# Minibinder variants against a conserved domain protein of the pseudomallei group

The target is a conserved domain protein from the pseudomallei group, possibly a single domain of it.

Target sequence: MALSKGAGQSTCIGELTERYRQQTEAAERRDAQRLAPYQRAFERAAERLAAGEPLDEVCWNFLALDHAARCFLLDERGRQAGRNVVLRADRASHETRFLPLADAQGANWLRRPYFRAAIAEPGRVQATRPYLSINEALPCVTLSIAVRVNDALCVLCGDIDWIDADAAAGA

Starting binder sequence: SINLAALKFIDRVDQYVDDDDELIKLIKDYVKSNNFSEEQKEQIKRYLRDNLGLDDDQIEEIFQ

Every structure and every effect on binding described here is computed, not measured.

## 1. p.Asp14Tyr and p.Asp50Met

Against the target, p.Asp14Tyr with p.Asp50Met is predicted to make a much worse binder. In the parent, here the starting design, Asp14 of helix 1 forms salt bridges with target Arg111 and Arg112, and its backbone hydrogen-bonds to Arg111. Asp50, in helix 3, only grazes the target. The variant has no reliable modelled pose. Losing the charge that pairs with the arginines is a plausible cause, although the mutations are not tested separately.

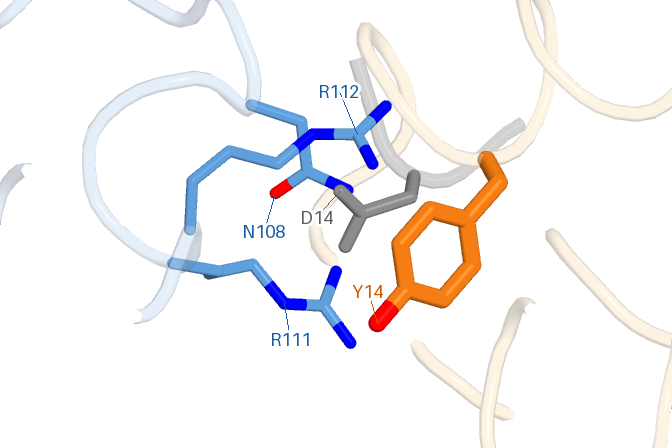
The binder's p.Asp14Tyr is shown with target Asn108, Arg111 and Arg112, with the old side chain gray, the new one orange and target residues blue. Each close-up shows one of several predicted models, with close polar atoms joined by dashes; the discussion ignores those that don't recur across predictions.

## 2. p.Gln15Lys and p.Tyr47Asp

When p.Gln15Lys and p.Tyr47Asp are applied, contact with the target should weaken sharply. The parent's Gln15, in helix 1, rests against target Ala107 and Trp109 and shares a main-chain hydrogen bond with Asn108. Its Tyr47, in helix 3, lies on target Ile134. No dependable complex emerges. Lysine may be unwelcome near so many arginines, and aspartate is a poor replacement for a ring on a hydrophobic surface.

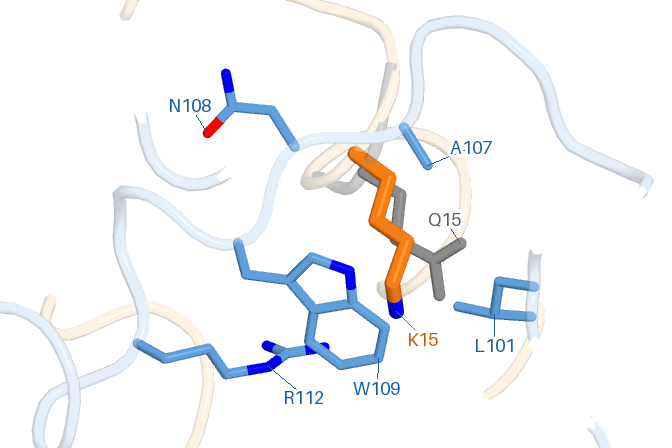
The p.Gln15Lys site is shown with target Ala107, Asn108, Trp109 and Arg112.

## 3. p.Asp14Phe and p.Asp18Ser

In silico, the affinity of the p.Asp14Phe, p.Asp18Ser variant falls far below the parent's. Binder Asp18, in the loop after helix 1, pairs with target Arg79 and hydrogen-bonds to Arg111 through its backbone. Neither phenylalanine nor serine can form a salt bridge, and the variant's placement is uncertain. Stripping negative charge from the face that meets the arginines probably explains the decline.

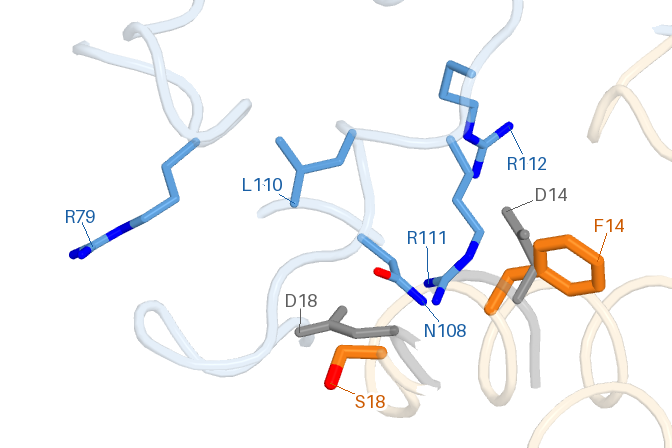
The p.Asp14Phe and p.Asp18Ser sites appear with target Arg79, Arg111 and Arg112.

## 4. p.Leu4Phe and p.Leu7Phe

The computed annotation for p.Leu4Phe with p.Leu7Phe is strongly affinity-reducing. Both helix 1 positions keep their target partners, Ala137 and Ile134 respectively, and Phe7 also reaches Leu132. The losses lie in helix 3. Binder Asn51 gives up its hydrogen bond to the backbone of target Leu132, while its own backbone gains one to Arg112, and binder Leu52 comes away from Arg112. The larger rings may disturb how helix 3 sits.

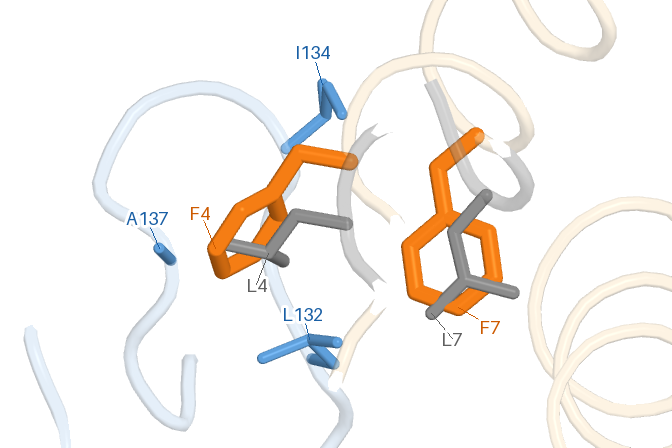
The p.Leu4Phe and p.Leu7Phe sites appear with target Leu132, Ile134 and Ala137.

## 5. p.Asp18Glu and p.Asn51Thr

Together, p.Asp18Glu and p.Asn51Thr make for a much better binder in the prediction. Glu18, longer by a methylene, pairs with target Arg77 instead of Arg79 and keeps the backbone hydrogen bond to Arg111. Thr51, like the asparagine it replaces, lies against target Tyr131 and hydrogen-bonds to the Leu132 backbone. Binder Tyr47 gains packing on target Leu132. Longer reach at position 18 or a better fit of helix 3 could each contribute. This variant becomes the parent.

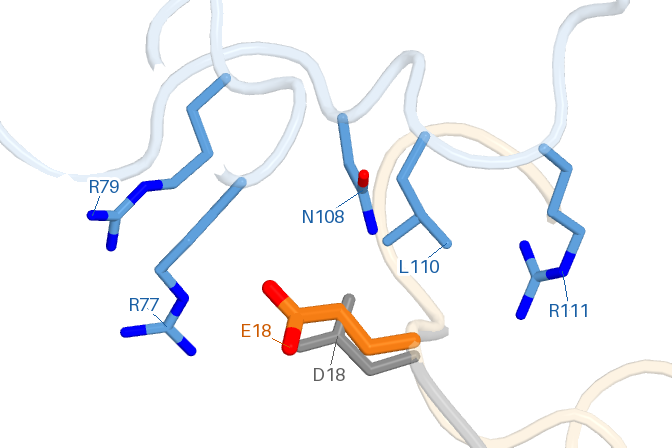
The p.Asp18Glu site is shown with target Arg77, Arg79 and Arg111.

## 6. p.Glu18Asp and p.Leu23Val

With p.Glu18Asp and p.Leu23Val, binding is expected to weaken greatly. The restored Asp18 returns from target Arg77 to Arg79. In helix 2, the parent's Leu23 packs against target Arg111, which the shorter valine scarcely reaches. An arginine offers a nonpolar stem as well as a charge, so lost packing may matter here, but the reversal at position 18 could also be responsible.

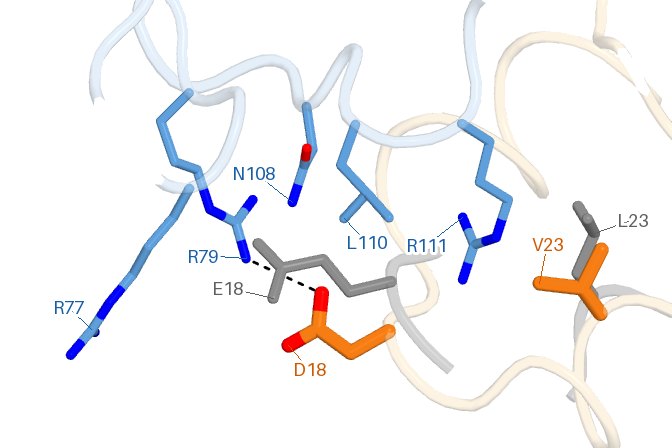
The p.Glu18Asp and p.Leu23Val sites appear with target Arg77, Arg79 and Arg111.

## 7. p.Asp14Asn and p.Asp50Glu

The modelled affinity of the p.Asp14Asn, p.Asp50Glu variant drops steeply relative to the parent. Asparagine has nearly the shape of aspartate but lacks the charge for salt bridges to target Arg111 and Arg112. Glu50 keeps the charge of a residue that only brushes target Pro113 and Tyr131. No convincing pose results, which suggests that shape alone is insufficient at position 14, though Glu50 may share the blame.

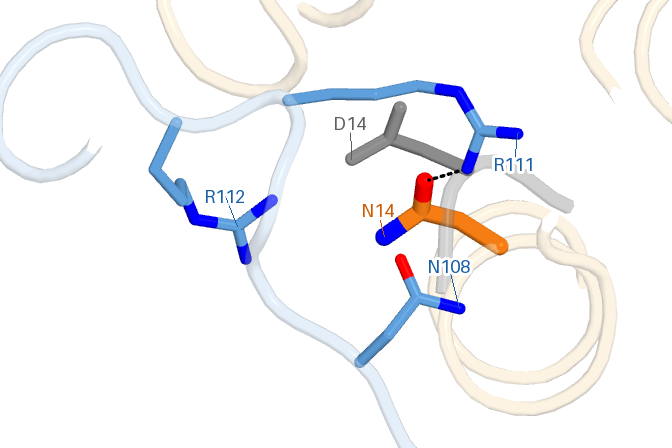
The p.Asp14Asn site is shown with target Asn108, Arg111 and Arg112.

## 8. p.Asp19Tyr and p.Thr51Arg

The pair p.Asp19Tyr and p.Thr51Arg is annotated as strongly affinity-reducing by prediction. The parent's loop residue Asp19 hardly meets target Arg111, whereas Thr51 fits against target Tyr131 and the Leu132 backbone. The variant cannot be placed with confidence. A long, positive side chain may crowd the Thr51 site, and the pair also makes the binder less negative toward an arginine-rich surface.

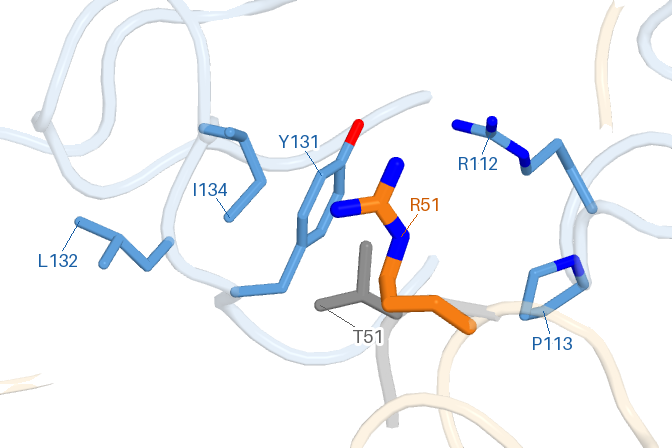
The p.Thr51Arg site is shown with target Arg112, Pro113, Tyr131 and Leu132.

## 9. p.Asp14Glu and p.Leu52Pro

The combination of p.Asp14Glu and p.Leu52Pro is computed to make a far poorer binder, with no trustworthy pose. Glutamate keeps the charge at position 14 but may overshoot the spacing to target Arg111 and Arg112. Proline replaces a leucine that packs against target Arg112 and, lacking an amide hydrogen, may distort the end of helix 3. That risk leaves open whether glutamate alone would be tolerated.

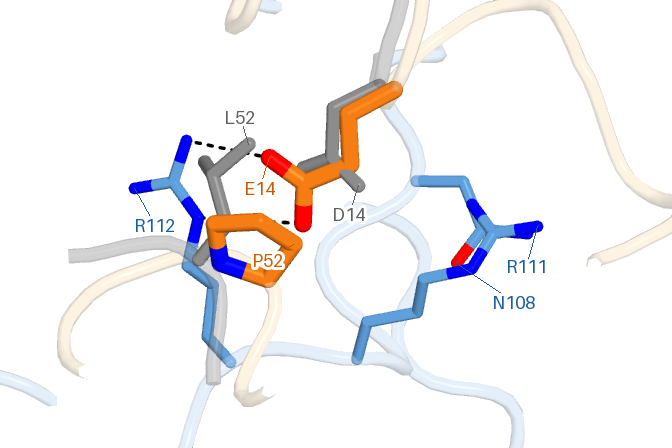
The p.Asp14Glu and p.Leu52Pro sites appear with target Asn108, Arg111 and Arg112.

## 10. p.Leu23Gln and p.Leu52Tyr

Once p.Leu23Gln and p.Leu52Tyr are introduced, contact with the target should weaken substantially. The parent's leucines lie against target Arg111 and Arg112 respectively, and the variant finds no well-defined position on the target. Glutamine is polar and tyrosine much bulkier, so either might spoil this packing or the packing between the binder's own helices.

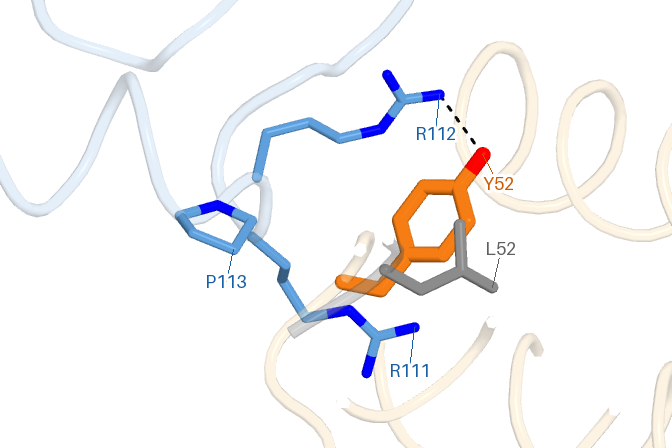
The p.Leu52Tyr site is shown with target Arg111, Arg112 and Pro113.

## 11. p.Asp11Gly and p.Thr51Tyr

In silico, p.Asp11Gly with p.Thr51Tyr leaves affinity far below that of the parent. Glycine removes the salt bridge from binder Asp11 to target Arg112 and tends to loosen a helix, here helix 1. Tyrosine brings a large ring where threonine fits beside target Tyr131 and Leu132. The pose is unresolved, so lost charge and crowding both remain possible explanations.

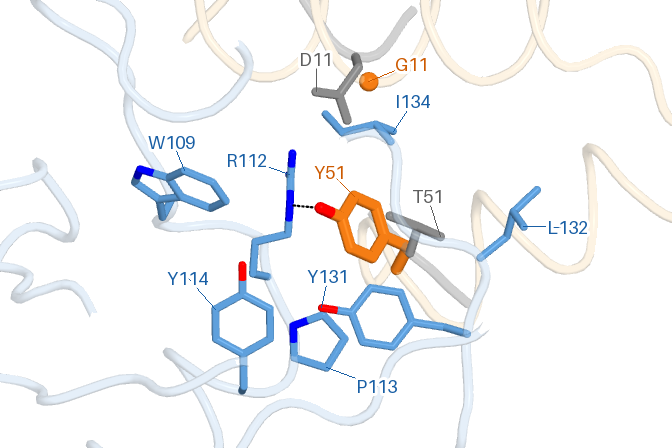
The p.Asp11Gly and p.Thr51Tyr sites appear with target Arg112, Tyr131, Leu132 and Ile134.

## 12. p.Val17Phe and p.Leu52Ile

The predicted annotation for p.Val17Phe with p.Leu52Ile is roughly affinity-neutral. Binder loop position 17 hydrogen-bonds to target Arg111 through its backbone, a contact that survives the change of side chain. Ile52 only skims target Arg111, Arg112 and Pro113, where leucine packs on Arg112. That packing appears dispensable, although opposing effects of the two mutations cannot be excluded. The parent is retained.

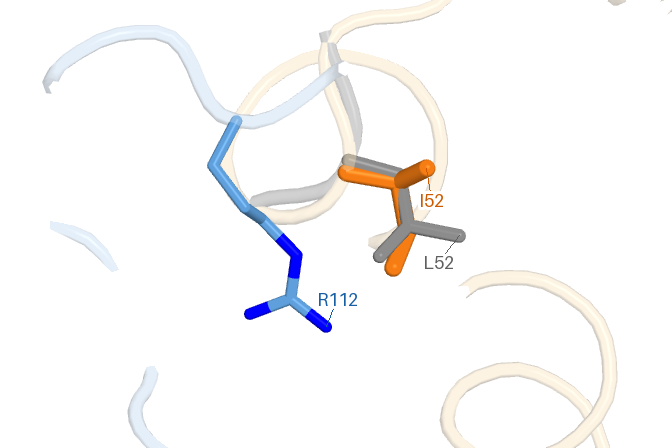
The p.Leu52Ile site is shown with target Arg112.

## 13. p.Asp11Val and p.Glu18Leu

Against the target, p.Asp11Val with p.Glu18Leu makes for a much weaker predicted binder. Val11 trades the salt bridge to target Arg112 for packing on Ile134. Leu18 trades that to target Arg77 for packing on Asn108, keeping its backbone bond to Arg111. The binder's Thr51 backbone gains a hydrogen bond to target Arg112, but binder Leu7, Gln15 and Leu52 lose their packing on target Ile134, Trp109 and Arg112 respectively. The new nonpolar contacts apparently cannot replace charge pairing.

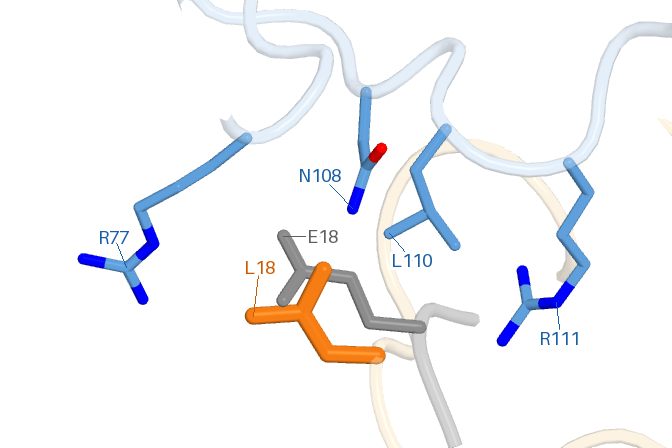
The p.Glu18Leu site is shown with target Arg77, Asn108 and Arg111.

## 14. p.Leu23Glu and p.Asp50Val

When p.Leu23Glu and p.Asp50Val are combined, binding should become much weaker. Glu23 might seem a natural partner for target Arg111, and Val50 replaces a residue with only marginal contact, yet no credible pose forms. Valine, glutamine and glutamate at position 23 all accompany large predicted losses, suggesting a need for leucine's size and nonpolar character. Each comes with a second mutation, however, and every Asp50 variant also fares poorly.

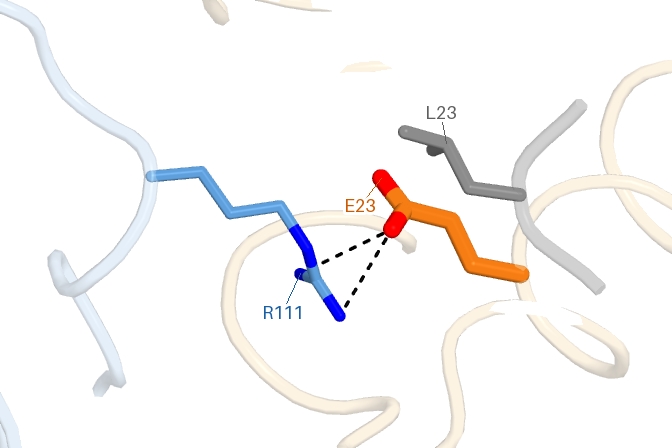
The p.Leu23Glu site is shown with target Arg111.

## 15. p.Gln15Asn and p.Leu54Ile

The computed affinity of the p.Gln15Asn, p.Leu54Ile variant is about level with the parent's. Asn15 keeps the packing on target Trp109 and the main-chain bond with Asn108, and adds contact with Ala107 and a side-chain hydrogen bond to the Asn108 backbone. In the loop after helix 3, Ile54 loses leucine's faint contact with target Arg111. The added contacts bring no clear predicted gain, and the parent stays.

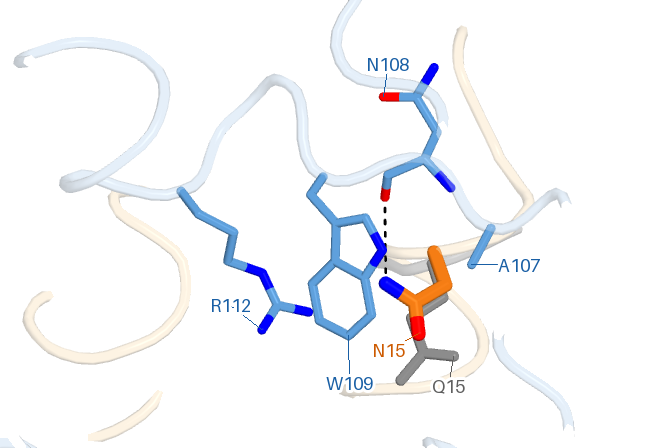
The p.Gln15Asn site is shown with target Ala107, Asn108 and Trp109.

## 16. p.Asp20Thr and p.Leu52Ile

For p.Asp20Thr with p.Leu52Ile, the predicted annotation is affinity-enhancing. In helix 2, Thr20 replaces a salt bridge to target Arg111 with a hydrogen bond and packing on the same residue. Ile52 again touches the target only lightly. Threonine's hydroxyl and methyl may suit an arginine already paired with binder Asp14. The neutral result for Ile52 alongside Phe17 hints that Thr20 matters, but no variant isolates it. Both mutations are carried forward.

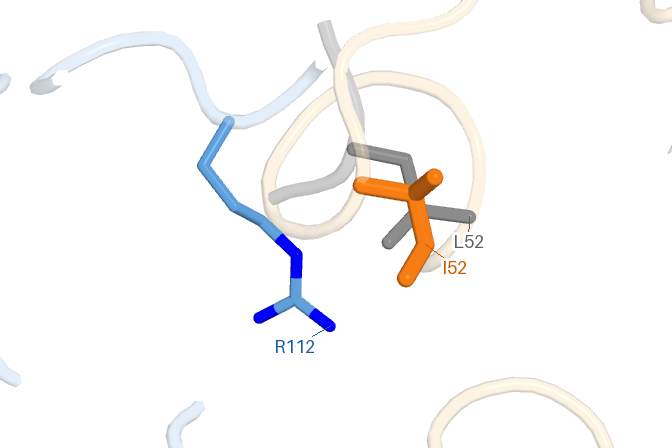
The p.Leu52Ile site of this variant is shown with target Arg112.

## What the target wants from a binder

The best design overall carries p.Asp18Glu, p.Asp20Thr, p.Asn51Thr and p.Leu52Ile. It has a confidently modelled interface and is predicted to bind far better than the starting design.

Final binder sequence: SINLAALKFIDRVDQYVEDTDELIKLIKDYVKSNNFSEEQKEQIKRYLRDTIGLDDDQIEEIFQ

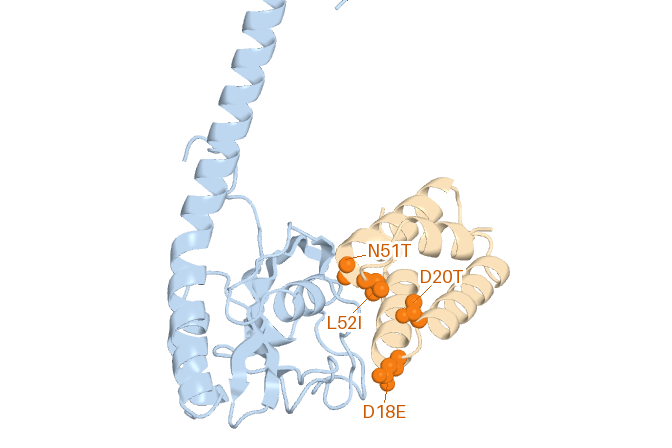
The final complex shows the target in pale blue and the binder in pale orange, with side chains that differ from the start as orange spheres.

The predictions favor acidic residues facing the target's arginines: Asp11 for Arg112, Asp14 for Arg111 and Arg112, and Glu18, which pairs with Arg79 in the final model and Arg77 in its predecessor. Target Arg111 is the hub. It also takes hydrogen bonds from the binder backbone at positions 14, 17 and 18, packing from Leu23, and both from the small, polar Thr20. A neutral amide, glutamine or asparagine, suits binder position 15 beside target Asn108 and Trp109.

On the neighboring hydrophobic surface, the models favor binder Ile2 and Tyr47 against target Leu132, and Leu7 and Lys8 against target Ile134. Binder position 51 appears to need a compact polar side chain that lies on target Tyr131 and bonds to the Leu132 backbone. Position 52 accepts leucine or isoleucine, and the backbone of binder Gly53 bonds to target Arg116.

The predictions disfavor removing the charge at binder positions 11, 14 and 18, replacing Leu23, and placing lysine at 15, aspartate at 47 or proline at 52. They also disfavor aromatic bulk at 4, 7, 51 and 52, and arginine at 51. Because every variant carries two mutations, these preferences are inferred from pairs and are less certain for any single position.